# Antibody variants against an Aureobasidium cupin

The target was a Cupin 2 conserved barrel domain-containing protein from Aureobasidium, possibly just one domain of it. The site spanned aromatic-rich strands, adjoining loops and a charged helical stretch.

Target sequence: MAPKSRKEAEAEVRGWGFSHVFTWTDRPNAHYPPHTHAGVTTHLVLKGSLTLTYPDDPDPRKEQCHVGDRFDVDANKCHEVWIGPEGCTYVIGE

Starting antibody Fv: VH: EVQLVESGGGLVQPGGSLRLSCAASGFTFTQGNIHWVRQAPGKGLEWVAVVTLTSGDTNYADSVKGRFTISADTSKNTAYLQMNSLRAEDTAVYYCSRNEKRYNYALIYWGQGTLVTVSS VL: DIQMTQSPSSLSASVGDRVTITCRASQDIDDDLAWYQQKPGKAPKLLIYSADDLYSGVPSRFSGSRSGTDFTLTISSLQPEDFATYYCQQFDPDRFRGTFGQGTKVEIK

A model of the two together, with the target as the first chain:
Amino acid sequence: MAPKSRKEAEAEVRGWGFSHVFTWTDRPNAHYPPHTHAGVTTHLVLKGSLTLTYPDDPDPRKEQCHVGDRFDVDANKCHEVWIGPEGCTYVIGE
Amino acid sequence: EVQLVESGGGLVQPGGSLRLSCAASGFTFTQGNIHWVRQAPGKGLEWVAVVTLTSGDTNYADSVKGRFTISADTSKNTAYLQMNSLRAEDTAVYYCSRNEKRYNYALIYWGQGTLVTVSS
Amino acid sequence: DIQMTQSPSSLSASVGDRVTITCRASQDIDDDLAWYQQKPGKAPKLLIYSADDLYSGVPSRFSGSRSGTDFTLTISSLQPEDFATYYCQQFDPDRFRGTFGQGTKVEIK
Repeated sequence: MAPKSRKEAEAEVRGWGFSHVFTWTDRPNAHYPPHTHAGVTTHLVLKGSLTLTYPDDPDPRKEQCHVGDRFDVDANKCHEVWIGPEGCTYVIGE
Repeated sequence: EVQLVESGGGLVQPGGSLRLSCAASGFTFTQGNIHWVRQAPGKGLEWVAVVTLTSGDTNYADSVKGRFTISADTSKNTAYLQMNSLRAEDTAVYYCSRNEKRYNYALIYWGQGTLVTVSS
Repeated sequence: DIQMTQSPSSLSASVGDRVTITCRASQDIDDDLAWYQQKPGKAPKLLIYSADDLYSGVPSRFSGSRSGTDFTLTISSLQPEDFATYYCQQFDPDRFRGTFGQGTKVEIK
């Protein structure tokens, strides 16, 4: 399946109701230690992969996200992310 | 308030070495990237190097590759540029700078610069 | 490596003039272009990121646009404090390296 263009994906995320939308590319194996954001954020994967966990959940599990996957993080929800071995490009809405 | 302060510049002979420091404050040194950008007297800006704080990846401009090494010490909130085999054309003001994901790879914070003069 | 060809190298204009500066990328760089202003003896300041997004605190007379690999910085009504040198810059996230254009010096008549 052909990936969405950056512009198409950003338009899709704006259509979900997010006012600030941007695209970001992480290097292979980048690591974001446990952290929070003040508001709800959404993420739409365009290229590569990442692994997400919620370390403050009672039984935290790791979830893989691939091209086309969306994940939302609630306001002030602690989360941790590992970027896959090929890097990851994703659209963020906040 | 985010601040970047460069230090370590000075006069050095060709073939010599210097280490520049970029002391950072006002942000968490766990993500984002630190860049070095230089400007020779009377000339334009030249991107030199980057280190990512999330994985330790680096890259360099071809003009300095093999001679310069960028690094970061997260425990000291400091980035470094080790400059070896210096040449006259390396004479410049060296700026450290930072991008954050929200602004893509645009360089939003800059230090005041430190002057490196390579002269016999 | 991606070259950024910036033009003109310098220009003179009067207060109130509309000023246009261009950069051409040697290949497709999507919207991954920034514009900076630099005054003598000072570090550069970010004006525009992602080709057309205005950075916080930057006056609305500054704007950016893209047509293919051609990028434009526009100052809609030049002010005395806009006397400076302007640079475009791209950063390629795949190659993990960047380049600046050569700069445009804007002089107030």

All structures and binding effects here came from computation rather than measurement. Residues are numbered sequentially along each chain, not by an antibody scheme.

Initially, heavy CDR-H3 lay against target Phe22 and Trp24, CDR-H2 met the loop from target Arg27 to His31, and light CDR-L1 faced the helix. Each variant was made from and compared with the reference, the best design up to that point.

## 1. Heavy Asn104→Ser and light Arg95→Ala

When the binder took on heavy Asn104→Ser and light Arg95→Ala, its predicted engagement with the target was preserved. In CDR-H3, asparagine had only grazed target Arg6, Thr23 and Trp24, and serine grazed the last two. Light position 95, in CDR-L3, made no lasting contact either way, so there was apparently little to lose. The starting design remained the reference.

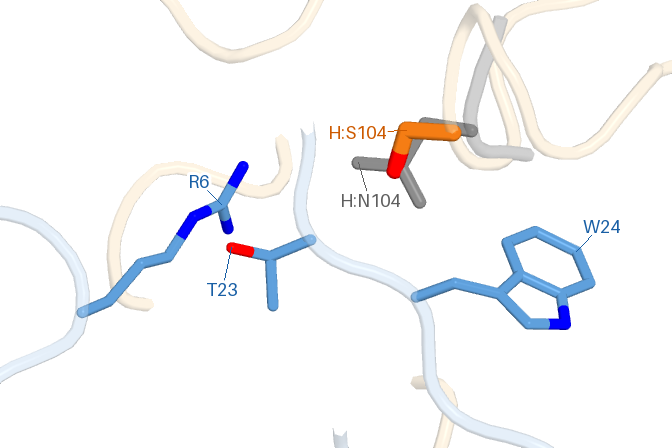
Heavy Asn104→Ser near target Arg6, Thr23 and Trp24, with the old side chain gray, the new one orange and target residues blue. These views use one predicted model apiece and draw its polar contacts as dashes; the text goes by what most predictions agree on, which may be fewer bonds.

## 2. Light Phe96→Asp

With light Phe96→Asp engineered in, the binder was modelled as a looser partner. Both side chains lay against target Arg27, but aspartate formed no salt bridge with it. Light Asp53 gained one with target Lys7, while heavy Gln31, Thr54 and Ser55 lost packing against target Tyr32 or Ala30. An aromatic face probably suited the arginine better than a short acid. The edit was dropped.

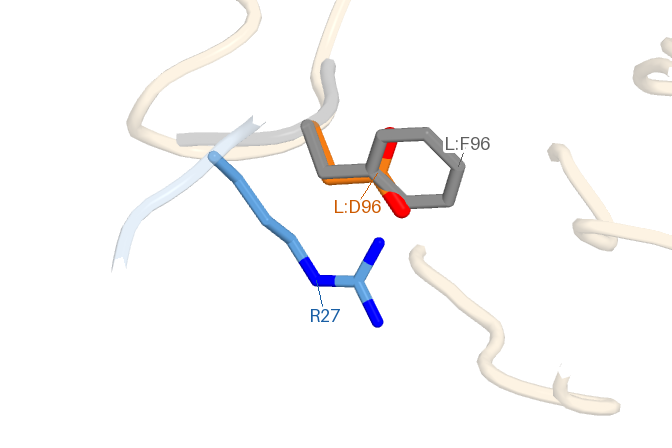
Light Phe96→Asp beside target Arg27, with the old binder laid onto the new pose.

## 3. Light Phe96→Trp

Where light Phe96→Trp was made, computed affinity slipped. Tryptophan still rested on target Arg27, but light Asp94 lost its backbone hydrogen bond to that residue. The larger ring may have nudged CDR-L3, suggesting that size mattered as well as aromaticity. Phenylalanine stayed.

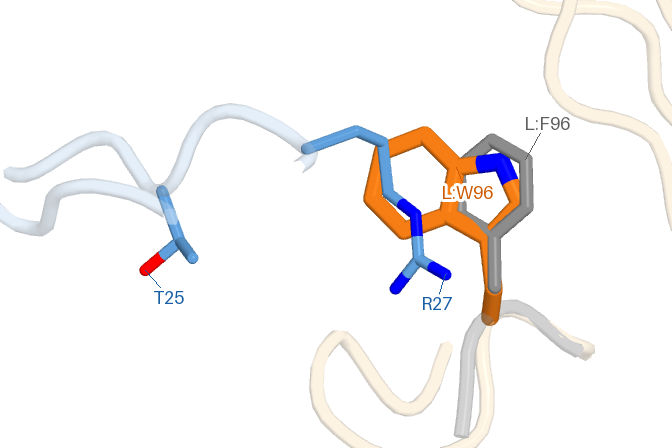
Light Phe96→Trp near target Thr25 and Arg27.

## 4. Light Asp31→Arg

Carrying light Asp31→Arg, the binder was predicted to attach more firmly. This CDR-L1 position traded a salt bridge with target Lys7 for one with Glu10, plus a hydrogen bond to the target's Val21 backbone. Arginine's reach and multiple donors seemingly outweighed repulsion from target Arg6 and Arg14.

Elsewhere, heavy Arg102 gained a backbone hydrogen bond to target His20, and heavy Thr30 and Thr54 met target Pro33 and His31 respectively, though light Asp94 lost its bond to target Arg27. This variant became the reference.

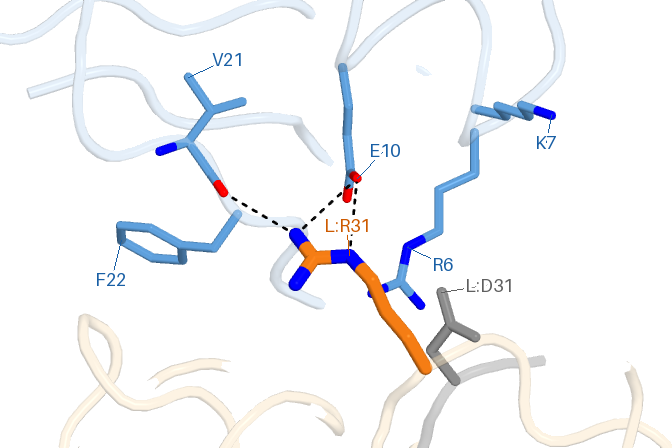
Light Asp31→Arg among target Arg6, Lys7, Glu10, Val21 and Phe22.

## 5. Heavy Arg102→Phe and Tyr105→Ile

When the binder took on heavy Arg102→Phe and Tyr105→Ile, its predicted engagement was severely impaired. The variant could not be placed reliably, leaving its contacts unknown. Heavy Arg102 had lain against target Phe22, with a salt bridge to Glu94 and a backbone hydrogen bond to His20. Heavy Tyr105 had covered target Trp24 and hydrogen-bonded to the Thr25 backbone. Removing both polar side chains plausibly unmoored CDR-H3, but their shares could not be separated. Neither edit was kept.

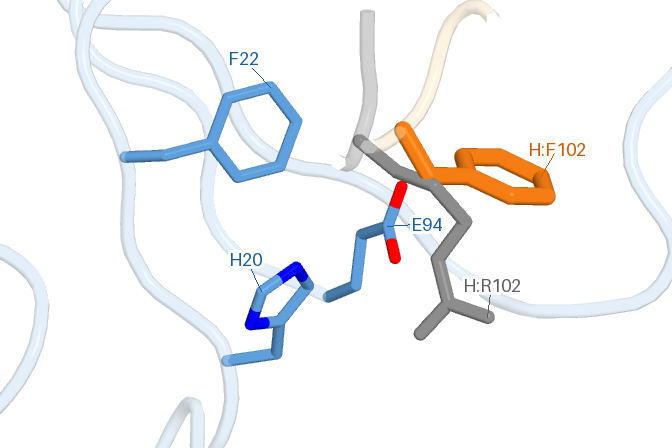
Heavy Arg102→Phe near target His20, Phe22 and Glu94, with the variant laid onto the earlier design's pose.

## 6. Heavy Asn33→Trp and Asp57→Ser

With heavy Asn33→Trp and Asp57→Ser engineered in, the binder was modelled as a tighter partner. In CDR-H1, tryptophan settled against target Trp24, which asparagine had merely brushed. In CDR-H2, serine still touched target Arg27 but gave up aspartate's salt bridge. Heavy Thr30 and Lys101 lost contact with target Pro33 and Phe22 respectively. Added aromatic packing was a plausible gain, although neither edit was tested alone. Both entered the reference.

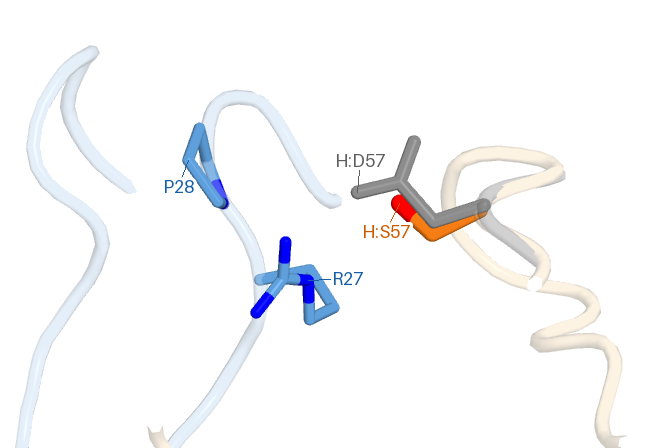
Heavy Asp57→Ser beside target Arg27 and Pro28.

## 7. Heavy Asn104→Pro

Where heavy Asn104→Pro was made, computed affinity climbed. Asparagine's glancing contacts gave way to packing against target Phe22 and Trp24. A compact nonpolar side chain probably suited these rings better than polar asparagine or the serine tried earlier. The edit was carried forward into the reference.

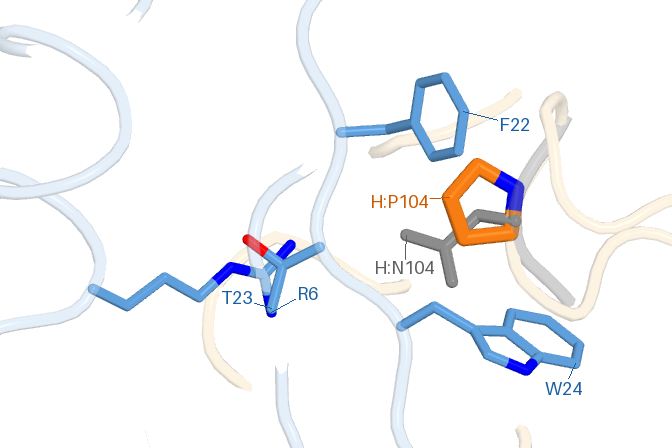
Heavy Asn104→Pro near target Arg6, Phe22, Thr23 and Trp24.

## 8. Heavy Tyr105→Asn

Carrying heavy Tyr105→Asn, the binder was expected to attach less firmly. Asparagine only skimmed target Trp24 and lost the hydrogen bond to the Thr25 backbone, presumably being too short to do either of tyrosine's jobs. New contact between heavy Arg102 and target Glu94 did not compensate, and tyrosine was retained.

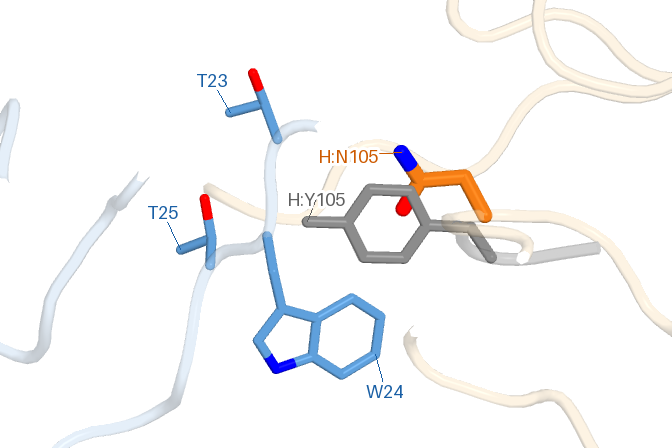
Heavy Tyr105→Asn near target Thr23, Trp24 and Thr25.

## 9. Heavy Tyr105→Ile

When the binder took on heavy Tyr105→Ile alone, its predicted engagement was impaired. Isoleucine kept neither the packing with target Trp24 nor the bond to Thr25, although heavy Arg102 again pressed against target Glu94. Hydrophobicity apparently could not replace a long, flat ring tipped with a hydroxyl. The reference stood.

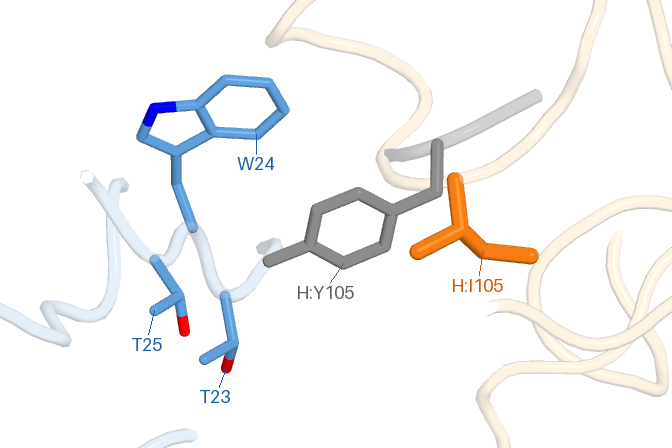
Heavy Tyr105→Ile near target Thr23, Trp24 and Thr25.

## 10. Heavy Asn99→Gly

With heavy Asn99→Gly engineered in, the binder was modelled as an essentially unchanged partner. A faint contact between the base of CDR-H3 and target Trp24 disappeared, as did packing between light framework Tyr49 and target His20. Both seemed peripheral. The edit was not adopted.

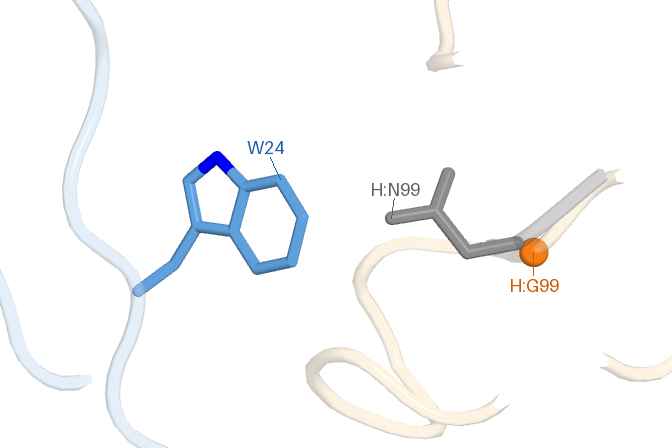
Heavy Asn99→Gly near target Trp24.

## 11. Heavy Pro104→Val

Where heavy Pro104→Val was made, computed affinity held about level. Valine kept proline's contact with target Phe22 but not with Trp24. This suggested that nonpolar cover of target Phe22 mattered more than proline's backbone rigidity. Proline stayed in the reference.

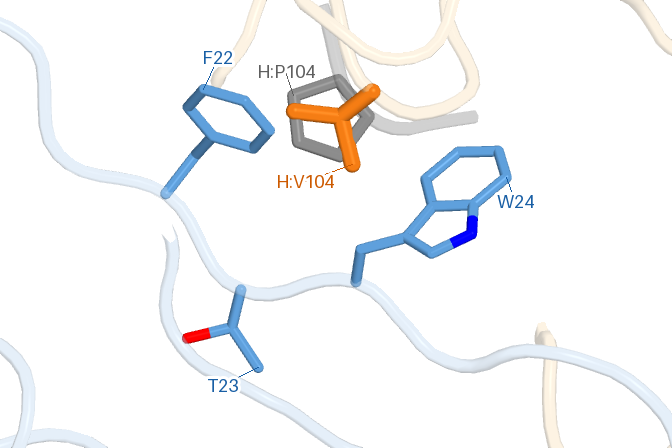
Heavy Pro104→Val beside target Phe22, Thr23 and Trp24.

## 12. Light Asp32→Trp

Carrying light Asp32→Trp, the binder was predicted to attach with about equal firmness. A CDR-L1 salt bridge to target Arg6 was exchanged for packing against Arg6 and Thr23. Light Arg31 lost its bond to target Val21 and, along with light Arg66, lay close to the similarly charged target Arg6. Heavy Thr30 regained target Pro33, while light Tyr49 left target His20. Gains and losses seemingly cancelled, and aspartate was retained.

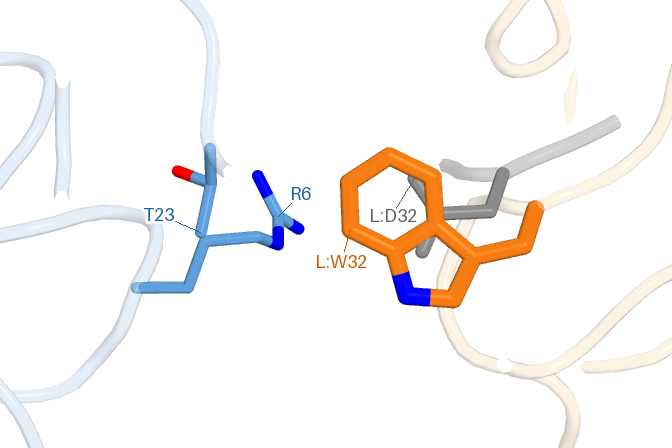
Light Asp32→Trp beside target Arg6 and Thr23.

## 13. Heavy Ser57→Pro and light Asp32→Ser

When the binder took on heavy Ser57→Pro and light Asp32→Ser, its predicted engagement was greatly impaired. Proline still touched target Arg27, but nearby heavy Thr54 lost its packing against target Ala30 and His31 and its main-chain hydrogen bond with His31. Light Ser32 lost the salt bridge to target Arg6 and, unlike tryptophan, offered nothing in return. Proline may have distorted CDR-H2, but either edit could have contributed. Both were discarded.

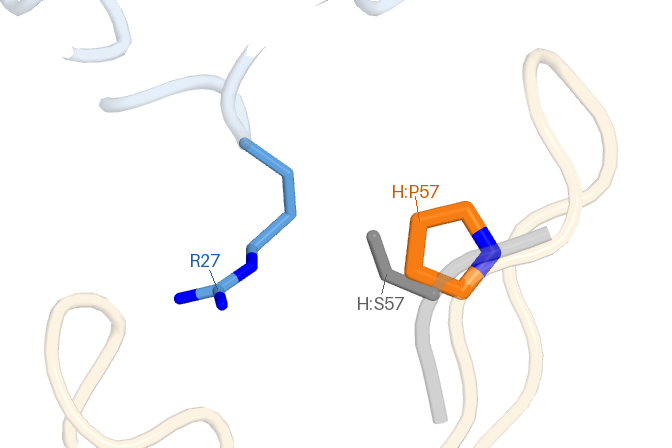
Heavy Ser57→Pro beside target Arg27.

## 14. Heavy Ser55→Gly

With heavy Ser55→Gly engineered in, the binder was modelled as much the same partner. CDR-H2 lost serine's contact with target Ala30, and light Tyr49 left target His20, while heavy Thr30 picked up target Pro33. The small serine side chain apparently contributed little. The reference was unchanged.

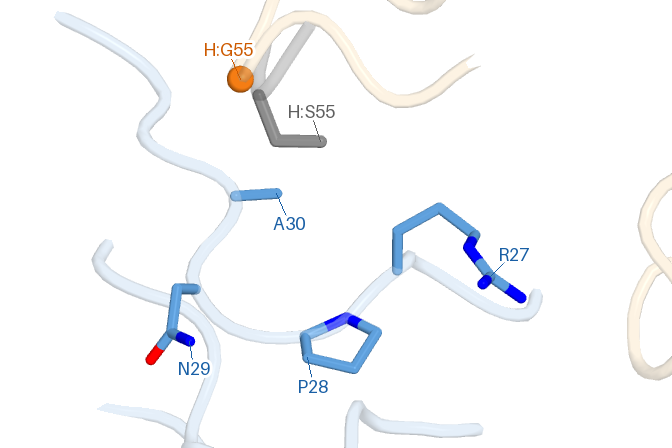
Heavy Ser55→Gly near target Arg27, Pro28, Asn29 and Ala30.

## 15. Heavy Thr52→Val and Thr54→Ala

Where heavy Thr52→Val and Thr54→Ala were made, computed affinity slipped. Valine leaned on target Arg27, which threonine had scarcely reached. Alanine lost packing against target His31 but kept the main-chain bond to it and the contacts with Ala30 and Tyr32. Heavy Lys101 gained a salt bridge with target Asp26. These mixed changes did not clearly explain the decline or implicate one edit. Both threonines stayed.

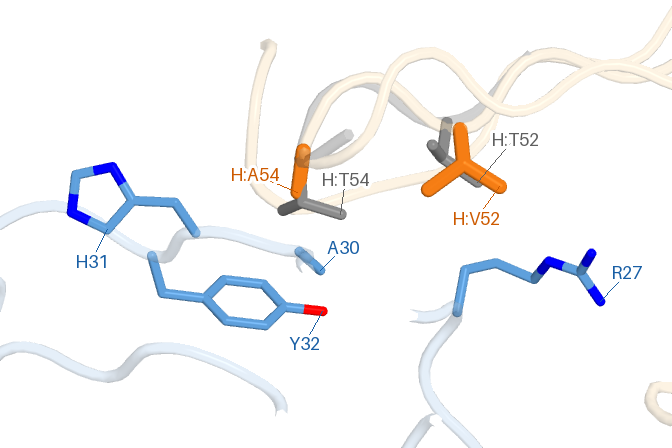
Heavy Thr52→Val and Thr54→Ala near target Arg27, Ala30, His31 and Tyr32.

## 16. Heavy Tyr105→Arg

Carrying heavy Tyr105→Arg, the binder was expected to attach far less firmly. Arginine lost tyrosine's contacts with target Trp24 and Thr25 and brought positive charge near target Arg6. Light Arg31 also lost its bond to target Val21, and extra packing by heavy Lys101 and Arg102 did not compensate. Repulsion probably explained why this cost more than asparagine or isoleucine. The edit was dropped.

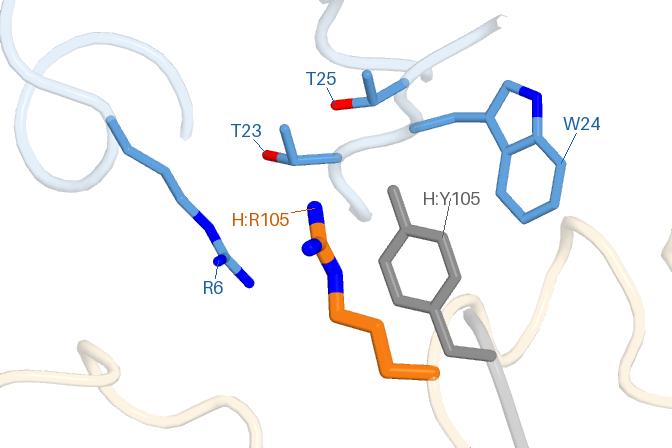
Heavy Tyr105→Arg near target Arg6, Thr23, Trp24 and Thr25.

## 17. Heavy Lys101→Arg

When the binder took on heavy Lys101→Arg, its predicted engagement was preserved. Like lysine, this CDR-H3 arginine nestled against target Trp24, Tyr32 and Ile92 and hydrogen-bonded to Tyr90, though it lost the Phe22 contact and the bond to Tyr32. Either long, positively charged side chain seemed to suit these aromatic surroundings. Lysine was retained.

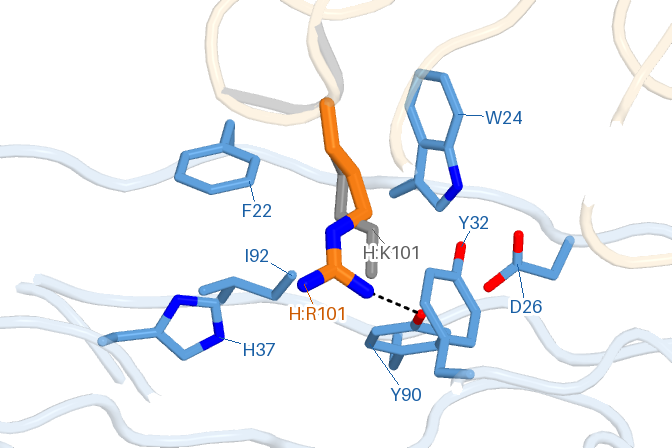
Heavy Lys101→Arg among target Phe22, Trp24, Tyr32, Tyr90 and Ile92.

## The best design and the target's preferences

The best design was variant 7, combining light Asp31→Arg with heavy Asn33→Trp, Asp57→Ser and Asn104→Pro. It was predicted to bind far better than the starting design, with a confidently modelled interface.

Final sequence: VH: EVQLVESGGGLVQPGGSLRLSCAASGFTFTQGWIHWVRQAPGKGLEWVAVVTLTSGSTNYADSVKGRFTISADTSKNTAYLQMNSLRAEDTAVYYCSRNEKRYPYALIYWGQGTLVTVSS VL: DIQMTQSPSSLSASVGDRVTITCRASQDIDRDLAWYQQKPGKAPKLLIYSADDLYSGVPSRFSGSRSGTDFTLTISSLQPEDFATYYCQQFDPDRFRGTFGQGTKVEIK

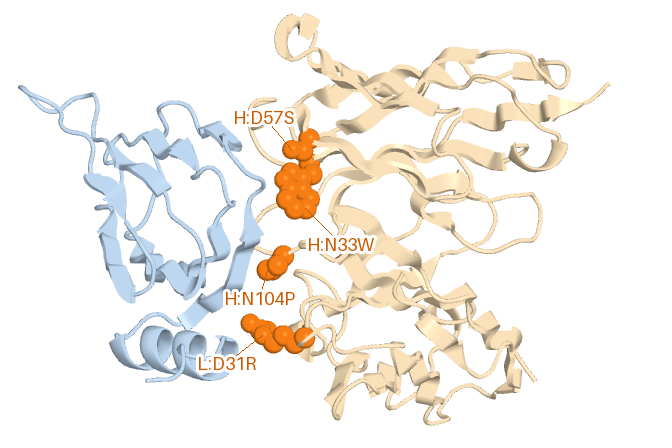
The whole final complex, with the target pale blue, the binder pale orange and side chains that differ from the start as orange spheres.

The predictions favored covering target Phe22 and Trp24 with a compact nonpolar residue at heavy 104 and a tyrosine at heavy 105, whose hydroxyl could also reach the target backbone. Heavy Trp33 joined this patch, though it was only tested together with Ser57. Lysine or arginine served at heavy 101, while heavy Arg102, never edited alone, linked target His20 and Glu94.

At the helix, they favored arginine at light 31 for target Glu10 and Val21, and either aspartate or tryptophan at light 32 for target Arg6. At the loop, they favored light Phe96 against target Arg27 and an undisturbed CDR-H2 backbone beside target His31. Heavy positions 55 and 99 tolerated glycine.

The predictions argued against replacing heavy Tyr105, especially with a positive charge, and against an acid or a bulkier ring at light 96. They also disfavored the paired edits that removed heavy Arg102 with Tyr105, changed heavy Thr52 with Thr54, or combined heavy Pro57 with light Ser32.